# Side-chain replacements in a minibinder against ScpB

The starting design was a 66-residue minibinder, two helices joined by a short loop, modelled against ScpB, a subunit of the SMC-Scp complex. All structures and effects on binding described here are computed estimates, presumably reasonable but never measured.

Target sequence: MSTDEDGRAAGVAGLGLRPALEAVLMVVDEPATEEHLARILQRPRGAVADALRELADEYTLQRRGFDLRLVAGGWRFYTRPAYADAVEAYVLDGRHARLTQAALETLAVVAYRQPVSRSRVSAVRGVNCDGVMRTLLQRGLVEEAGAEPETGAILYRTTNYFLERMGLRGLDELPELAPFLPEADAIEAETPEGVPSFDPDAPDTPETHADDKTEF

Starting design: GDFLKKYKEKKNAMISALIHFFYKADYYYEIFIGSGEDPEARKKFLEGVKEAFKELKEKVKEIEKL

Here is the predicted structure of the unmutated complex.
Amino acid sequence: MSTDEDGRAAGVAGLGLRPALEAVLMVVDEPATEEHLARILQRPRGAVADALRELADEYTLQRRGFDLRLVAGGWRFYTRPAYADAVEAYVLDGRHARLTQAALETLAVVAYRQPVSRSRVSAVRGVNCDGVMRTLLQRGLVEEAGAEPETGAILYRTTNYFLERMGLRGLDELPELAPFLPEADAIEAETPEGVPSFDPDAPDTPETHADDKTEF
Amino acid sequence: GDFLKKYKEKKNAMISALIHFFYKADYYYEIFIGSGEDPEARKKFLEGVKEAFKELKEKVKEIEKL
Repeated sequence: MSTDEDGRAAGVAGLGLRPALEAVLMVVDEPATEEHLARILQRPRGAVADALRELADEYTLQRRGFDLRLVAGGWRFYTRPAYADAVEAYVLDGRHARLTQAALETLAVVAYRQPVSRSRVSAVRGVNCDGVMRTLLQRGLVEEAGAEPETGAILYRTTNYFLERMGLRGLDELPELAPFLPEADAIEAETPEGVPSFDPDAPDTPETHADDKTEF
Repeated sequence: GDFLKKYKEKKNAMISALIHFFYKADYYYEIFIGSGEDPEARKKFLEGVKEAFKELKEKVKEIEKL
């Protein structure tokens, strides 16, 4: 450990541990382990664990709008249930980025027809889905799942994150709607057979290009 | 004809019912995330999804009768 001329440790190791933990926890995307926090802040794991428990106890005693908890091996801030109405009001005020109806329709088709090509999805929906598919990919709700053997078309599937957002333990919890969706695909007789996944001459764009601004 | 129109209406109703479920689940999930993934808020999220799922299954049965 290097020190400056004032005898303080250089860099992050010289920071006040408790405020540094608060700052890092404010920006984490996932619960943070004591090992990870200790490595980042260059402090002993035991000191980090002690500081986290002390912070958690203080937040609880002070009746803050949030608390700090260890859940499944990771530390994170939580809003207190007593203020759930305030959190809900903020979420509902919102310009937070929700999925558009077009994106949800596309997601539904992928969820029940996966692995499925983009052209097949567009045929079921009757519109070009390139934009909404990109949105679903960027949001982590769908992913590429290989290619169709005969055509090479990219296939798509839902992700584990999709299951998390829908509160499902697995795809088998979805109701059996496939008979209705395949029949909907059959009515796409108005769509050209063998439509390529990429058709630069597609006549339409999705109804909404999605004016979604992600609030991340 | 009438068959094509009725089939398209049934398809649209089914997709709409599923979208409604996804929208409600997404809404409850955002509340849960906004809580900081509070385990109690997770319980409320799962209860909300369960209720939305029940509504979906009821809607599917109605649509099947069309």

The binder's first helix supplied most of the interface. Its L18, I19 and F22 lay on a largely hydrophobic ScpB surface that included L104, A108, Y112 and M166, while its D26 and E30 formed salt bridges with target R165. The binder's loop reached target R69, R76 and Y78, and its second helix ran past target G167, P175 and F180.

Each design below was made from, and compared with, the best one so far, called the parent sequence.

## F22->W/Y29->Q

Together, F22->W and Y29->Q in the first helix were predicted to impair binding. Binder F22 had nestled among target L104, L107, A108, F162 and M166, while binder Y29 had hydrogen-bonded to target E164 and leaned on R165. The variant could not be placed reliably. Tryptophan may have been too bulky, or glutamine a poor substitute for a ring, but the effects were not separated.

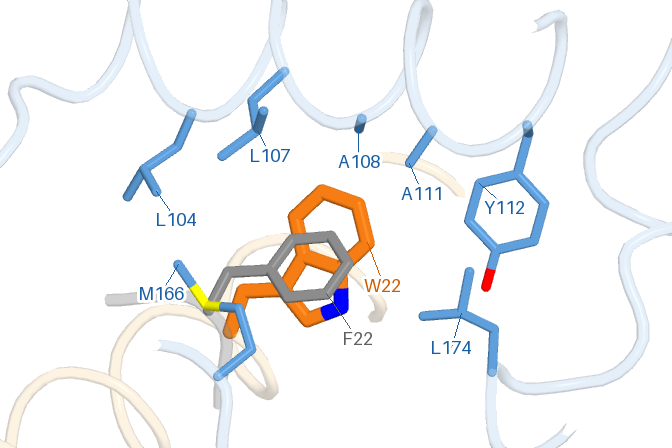
F22->W beside target L104, A108, Y112 and M166, with the old side chain gray, the new one orange and target residues blue. Dashes in these pictures mark polar contacts in a single prediction; the text counts only contacts that most of the models share.

## F45->A

The modelled interaction got weaker with F45->A in the second helix. The phenylalanine had rested against target G167, where the absence of a side chain lets a ring approach the backbone. The alanine variant had no dependable bound position, so lost packing is only a plausible explanation.

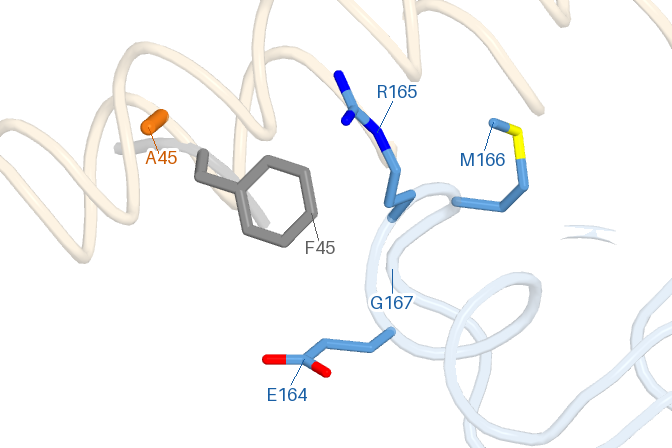
F45->A near target E164, R165, M166 and G167, with the variant superimposed on the parent's pose.

## D26->N

Replacing D26 with asparagine in the first helix was predicted to be deleterious. Aspartate had formed a salt bridge with target R165, and asparagine has nearly the same shape without the charge. That suggests the charge mattered, although the variant's placement was too uncertain to show new contacts.

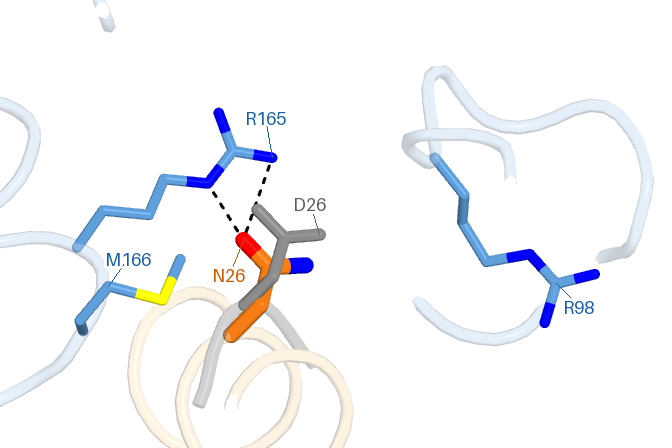
D26->N with target R98, R165 and M166.

## D26->K/Y27->I

The neighbouring replacements D26->K and Y27->I were predicted to weaken binding. In the parent sequence, D26 paired with target R165, and Y27 hydrogen-bonded to target E88 and touched L92. No trustworthy arrangement emerged for the variant. Lysine, like asparagine, removed the arginine's acidic partner and might also have repelled it, though losing the tyrosine could have contributed.

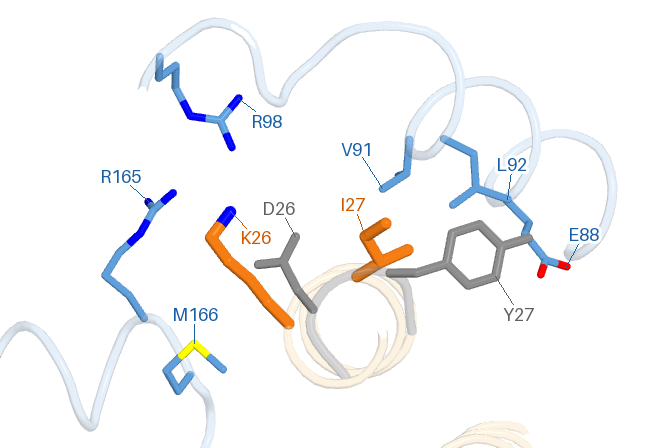
D26->K/Y27->I among target E88, V91, L92 and R165.

## G34->A/D38->T

Combining G34->A, late in the first helix, with D38->T in the loop was predicted to improve binding. Glycine had grazed target T79 and V87, and alanine also brushed V91. Threonine kept the aspartate's contact with target Y78 but gave up its salt bridge to R69. Elsewhere, binder Y23 lost its hydrogen bond to target R98.

These contacts do not explain the gain. Alanine may have steadied the helix, but neither replacement was tested alone. Both were carried forward.

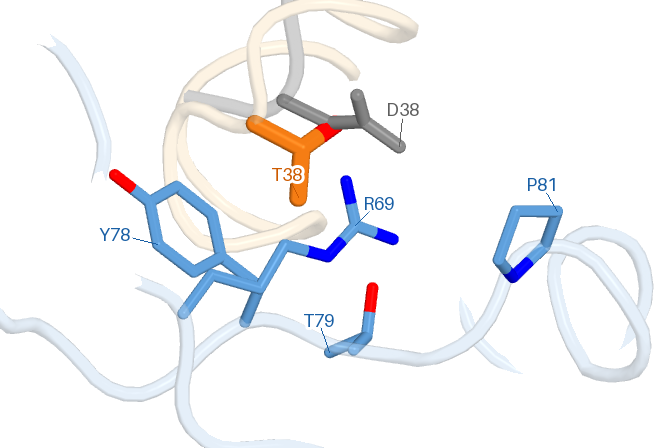
D38->T beside target R69, Y78, T79 and P81.

## I19->A

With I19->A, midway along the first helix, the modelled interaction got much stronger. Alanine touched target L104 and E105 just as isoleucine had, but the binder shifted. Its I15 gained contact with target E105 and its E64 with target F180, while its Y29 left target Y161.

The branched isoleucine may have kept the helix from settling against ScpB. A side chain can make contacts and still be too large for its site. This design became the parent sequence.

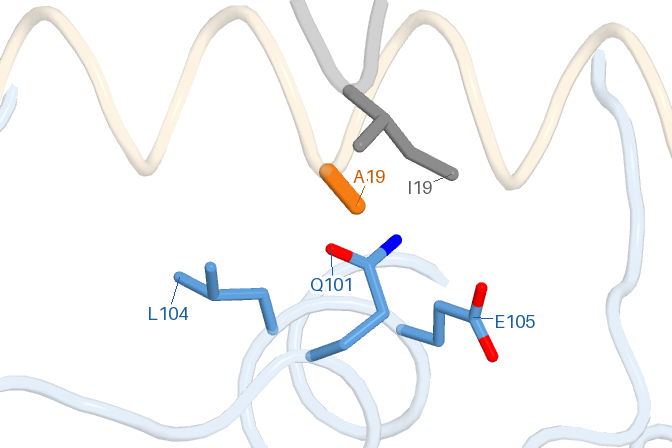
I19->A facing target Q101, L104 and E105.

## E37->D/E64->D

Shortening two acidic side chains, by E37->D in the loop and E64->D in the second helix, was predicted to be neutral. Binder E37 had only skimmed target R76 in this parent, and aspartate skimmed R76 and Y78. Binder position 64 traded packing on target F180 for a marginal contact with P179. Neither glutamate's full reach appeared essential, and the parent sequence was kept.

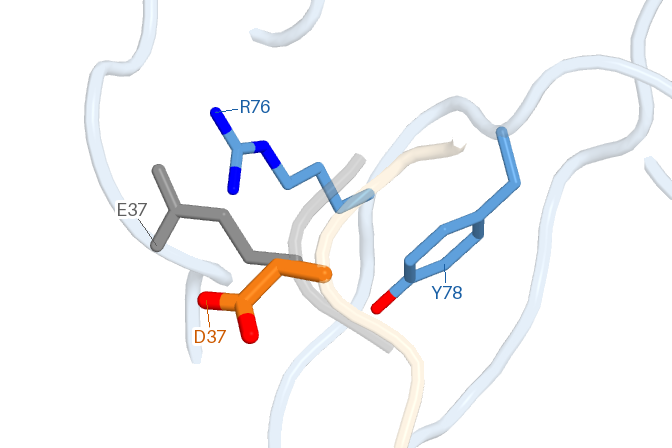
E37->D near target R76 and Y78.

## E64->I

Predicted binding stayed about the same with E64->I. Isoleucine lay against target F180, as glutamate had. A hydrophobic side chain might seem the better partner for an aromatic ring, but this contact near the binder's end apparently counted for little. The replacement was not retained.

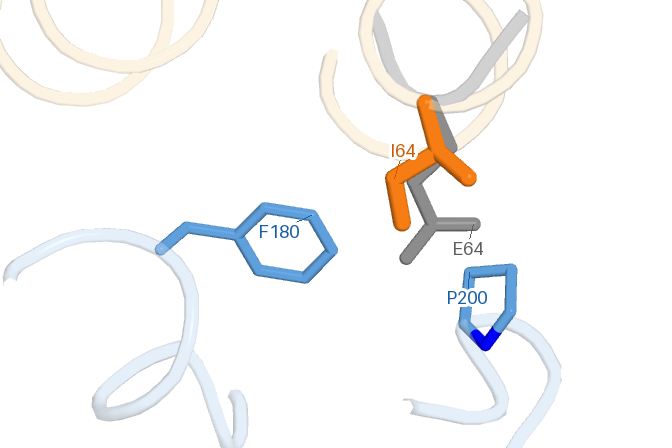
E64->I with target F180 and P200, with the old binder superimposed on the new pose.

## L18->V

L18->V in the first helix was predicted to be beneficial. Leucine had contacted target A108, Y112 and L177, whereas valine kept A108 and Y112 only. A salt bridge between binder E40 and target R69 also disappeared. Those losses offer no direct explanation, though a shorter side chain may have fitted more comfortably, as at binder position 19. Valine joined the parent sequence.

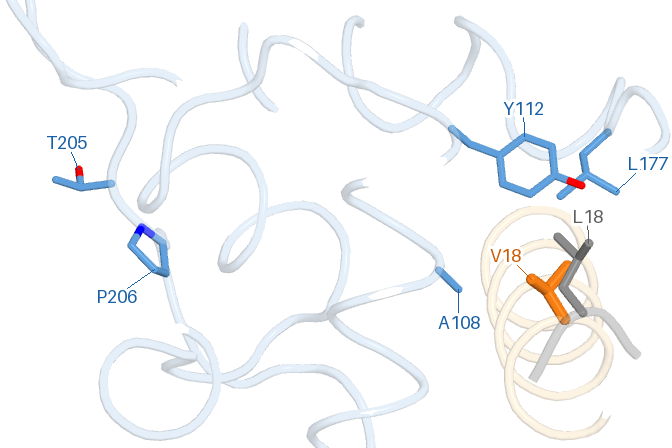
L18->V beside target A108, Y112 and L177.

## Y7->H

Early in the first helix, Y7->H left the modelled interaction essentially unchanged. Histidine kept the tyrosine's contact with target A184 and added P179. Binder Y27 reached target R98 and binder E40 regained its bridge to target R69, while binder F53 lost target L174. The added contacts brought no clear advantage, and tyrosine stayed.

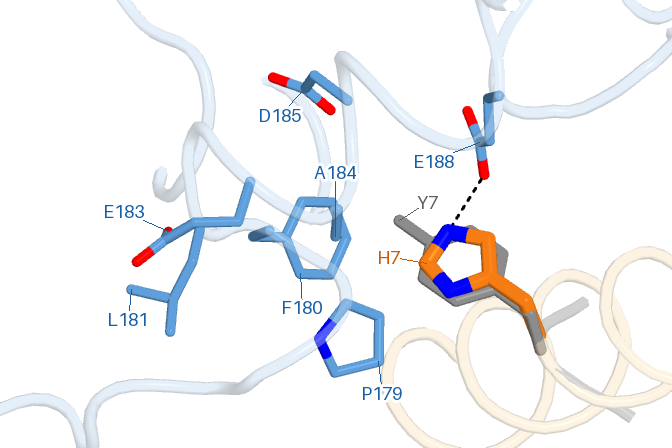
Y7->H among target P179, F180, A184 and E188.

## V49->N/V60->Y

In the second helix, V49->N with V60->Y was predicted to impair binding. Binder V49 had packed against target M166 and G167, and asparagine instead hydrogen-bonded to the M166 backbone. Tyrosine at binder position 60 kept target L177 and added F180. The new hydrogen bond may not have repaid the cost of taking a polar amide out of water, but the tyrosine's bulk could also have been responsible.

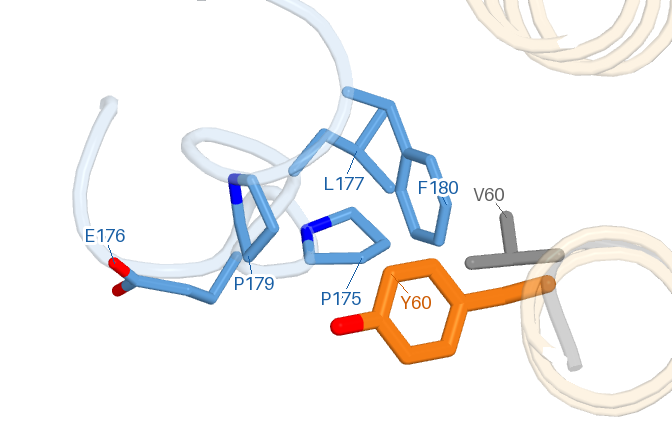
V60->Y near target P175, L177 and F180.

## V49->L/E64->R

The modelled interaction got weaker when V49->L was paired with E64->R. Leucine retained the valine's contacts with target M166 and G167. Binder E64 had no consistent partner in this parent, and arginine only grazed target P179 and F180.

The contacts show no obvious cause. Both designs that altered binder V49 fared worse, hinting that valine's compact, nonpolar shape suited the site, but each carried a second replacement.

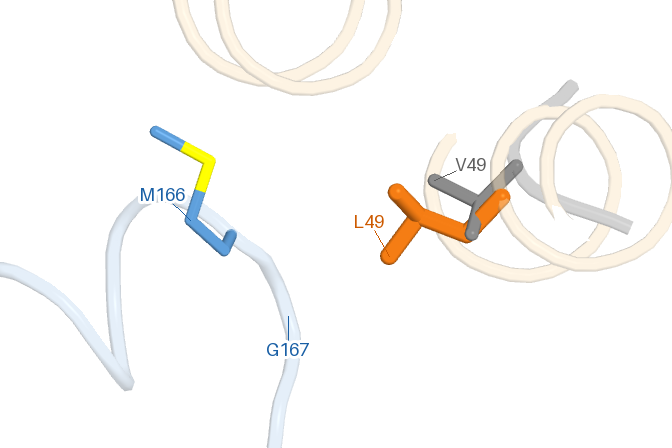
V49->L against target M166 and G167.

## A34->R

A34->R, near the end of the first helix, was predicted to be neutral. Alanine had lightly touched target T79, V87 and V91, whereas arginine lay against Y90. Binder K11 gained a salt bridge with target E188 and binder E30 met target V91, while binder F53 lost target L174. The site seemed to have room for a long side chain without rewarding it, so alanine remained.

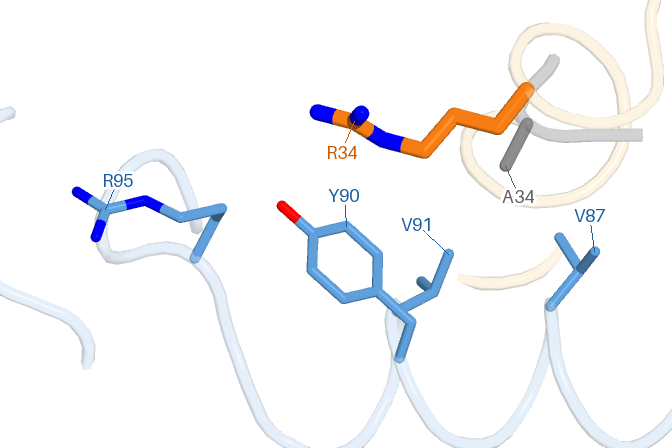
A34->R with target V87, Y90, V91 and R95.

## K11->I

Exchanging K11 for isoleucine in the first helix made no appreciable difference to predicted binding. The lysine's hydrogen bond to the backbone of target V124 gave way to packing on target P179 and E188. Binder Y23 also met target R98, and binder E40 paired with target R69. Gains and losses may have balanced, and the parent sequence stood.

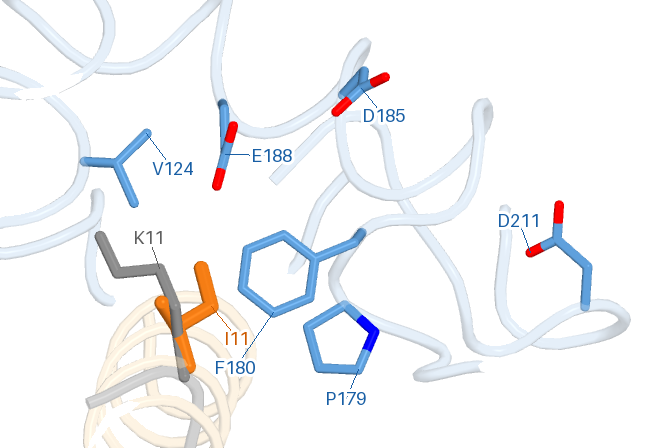
K11->I among target V124, P179 and E188.

## Y7->K/S16->I

The first-helix pair Y7->K and S16->I was predicted to be neutral. Tyrosine had rested on target A184, whereas lysine only brushed A184, I187 and E188. Isoleucine, like serine, hardly reached target Q101 and E105. Binder K11 switched from target V124 to E188, and binder E37 lost a salt bridge with target R76. These contacts seemed easily rearranged, and neither replacement was kept.

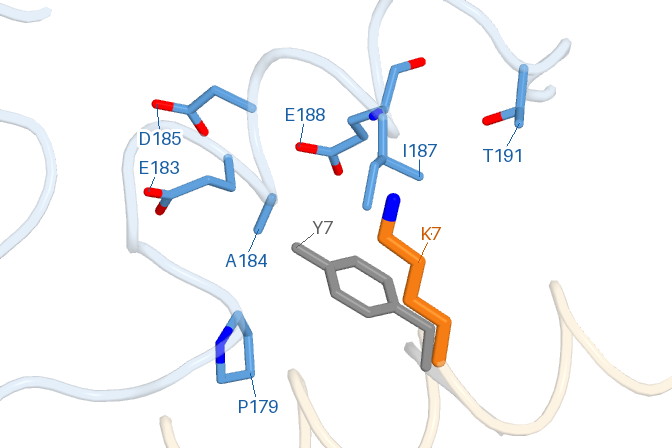
Y7->K near target A184, I187 and E188.

## L18->V/I19->A/G34->A/D38->T

The best design overall carried these four replacements and was predicted to bind far more strongly than the starting design, in a confidently modelled complex.

Final design: GDFLKKYKEKKNAMISAVAHFFYKADYYYEIFIASGETPEARKKFLEGVKEAFKELKEKVKEIEKL

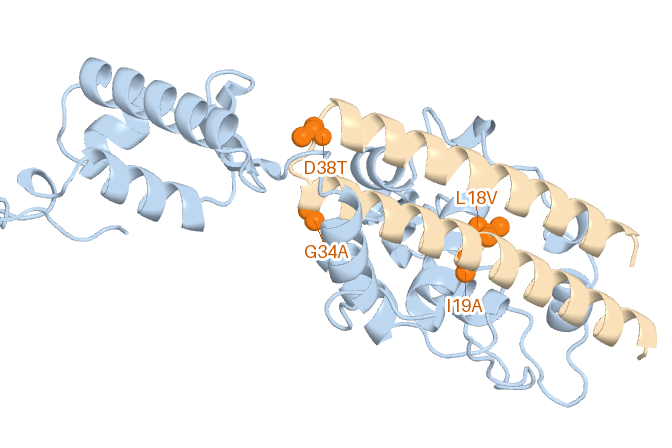
The whole final complex, with ScpB pale blue, the binder pale orange and side chains that differ from the start as orange spheres.

## What ScpB wants from a binder

The predictions favored a hydrophobic first-helix face with small side chains at its centre: valine at binder position 18 against target A108 and Y112, and especially alanine at 19 against target L104 and E105. Beside them, binder F22 filled the patch around target F162 and M166. The binder's acidic D26 and E30 paired with target R165, and its Y29 hydrogen-bonded to target E164. Binder A34 and T38 were favored as a pair. On the second helix, aromatic F45 and compact V49 covered the area around target G167.

The predictions argued against removing the charge at binder position 26 or the ring at 45. Less certainly, because the replacements came in pairs, they disfavored enlarging binder F22 or V60, replacing Y27 or Y29, making V49 polar or longer, and placing arginine at 64. The other replacements tried at binder positions 7, 11, 16, 37 and 64 were tolerated but offered no predicted gain.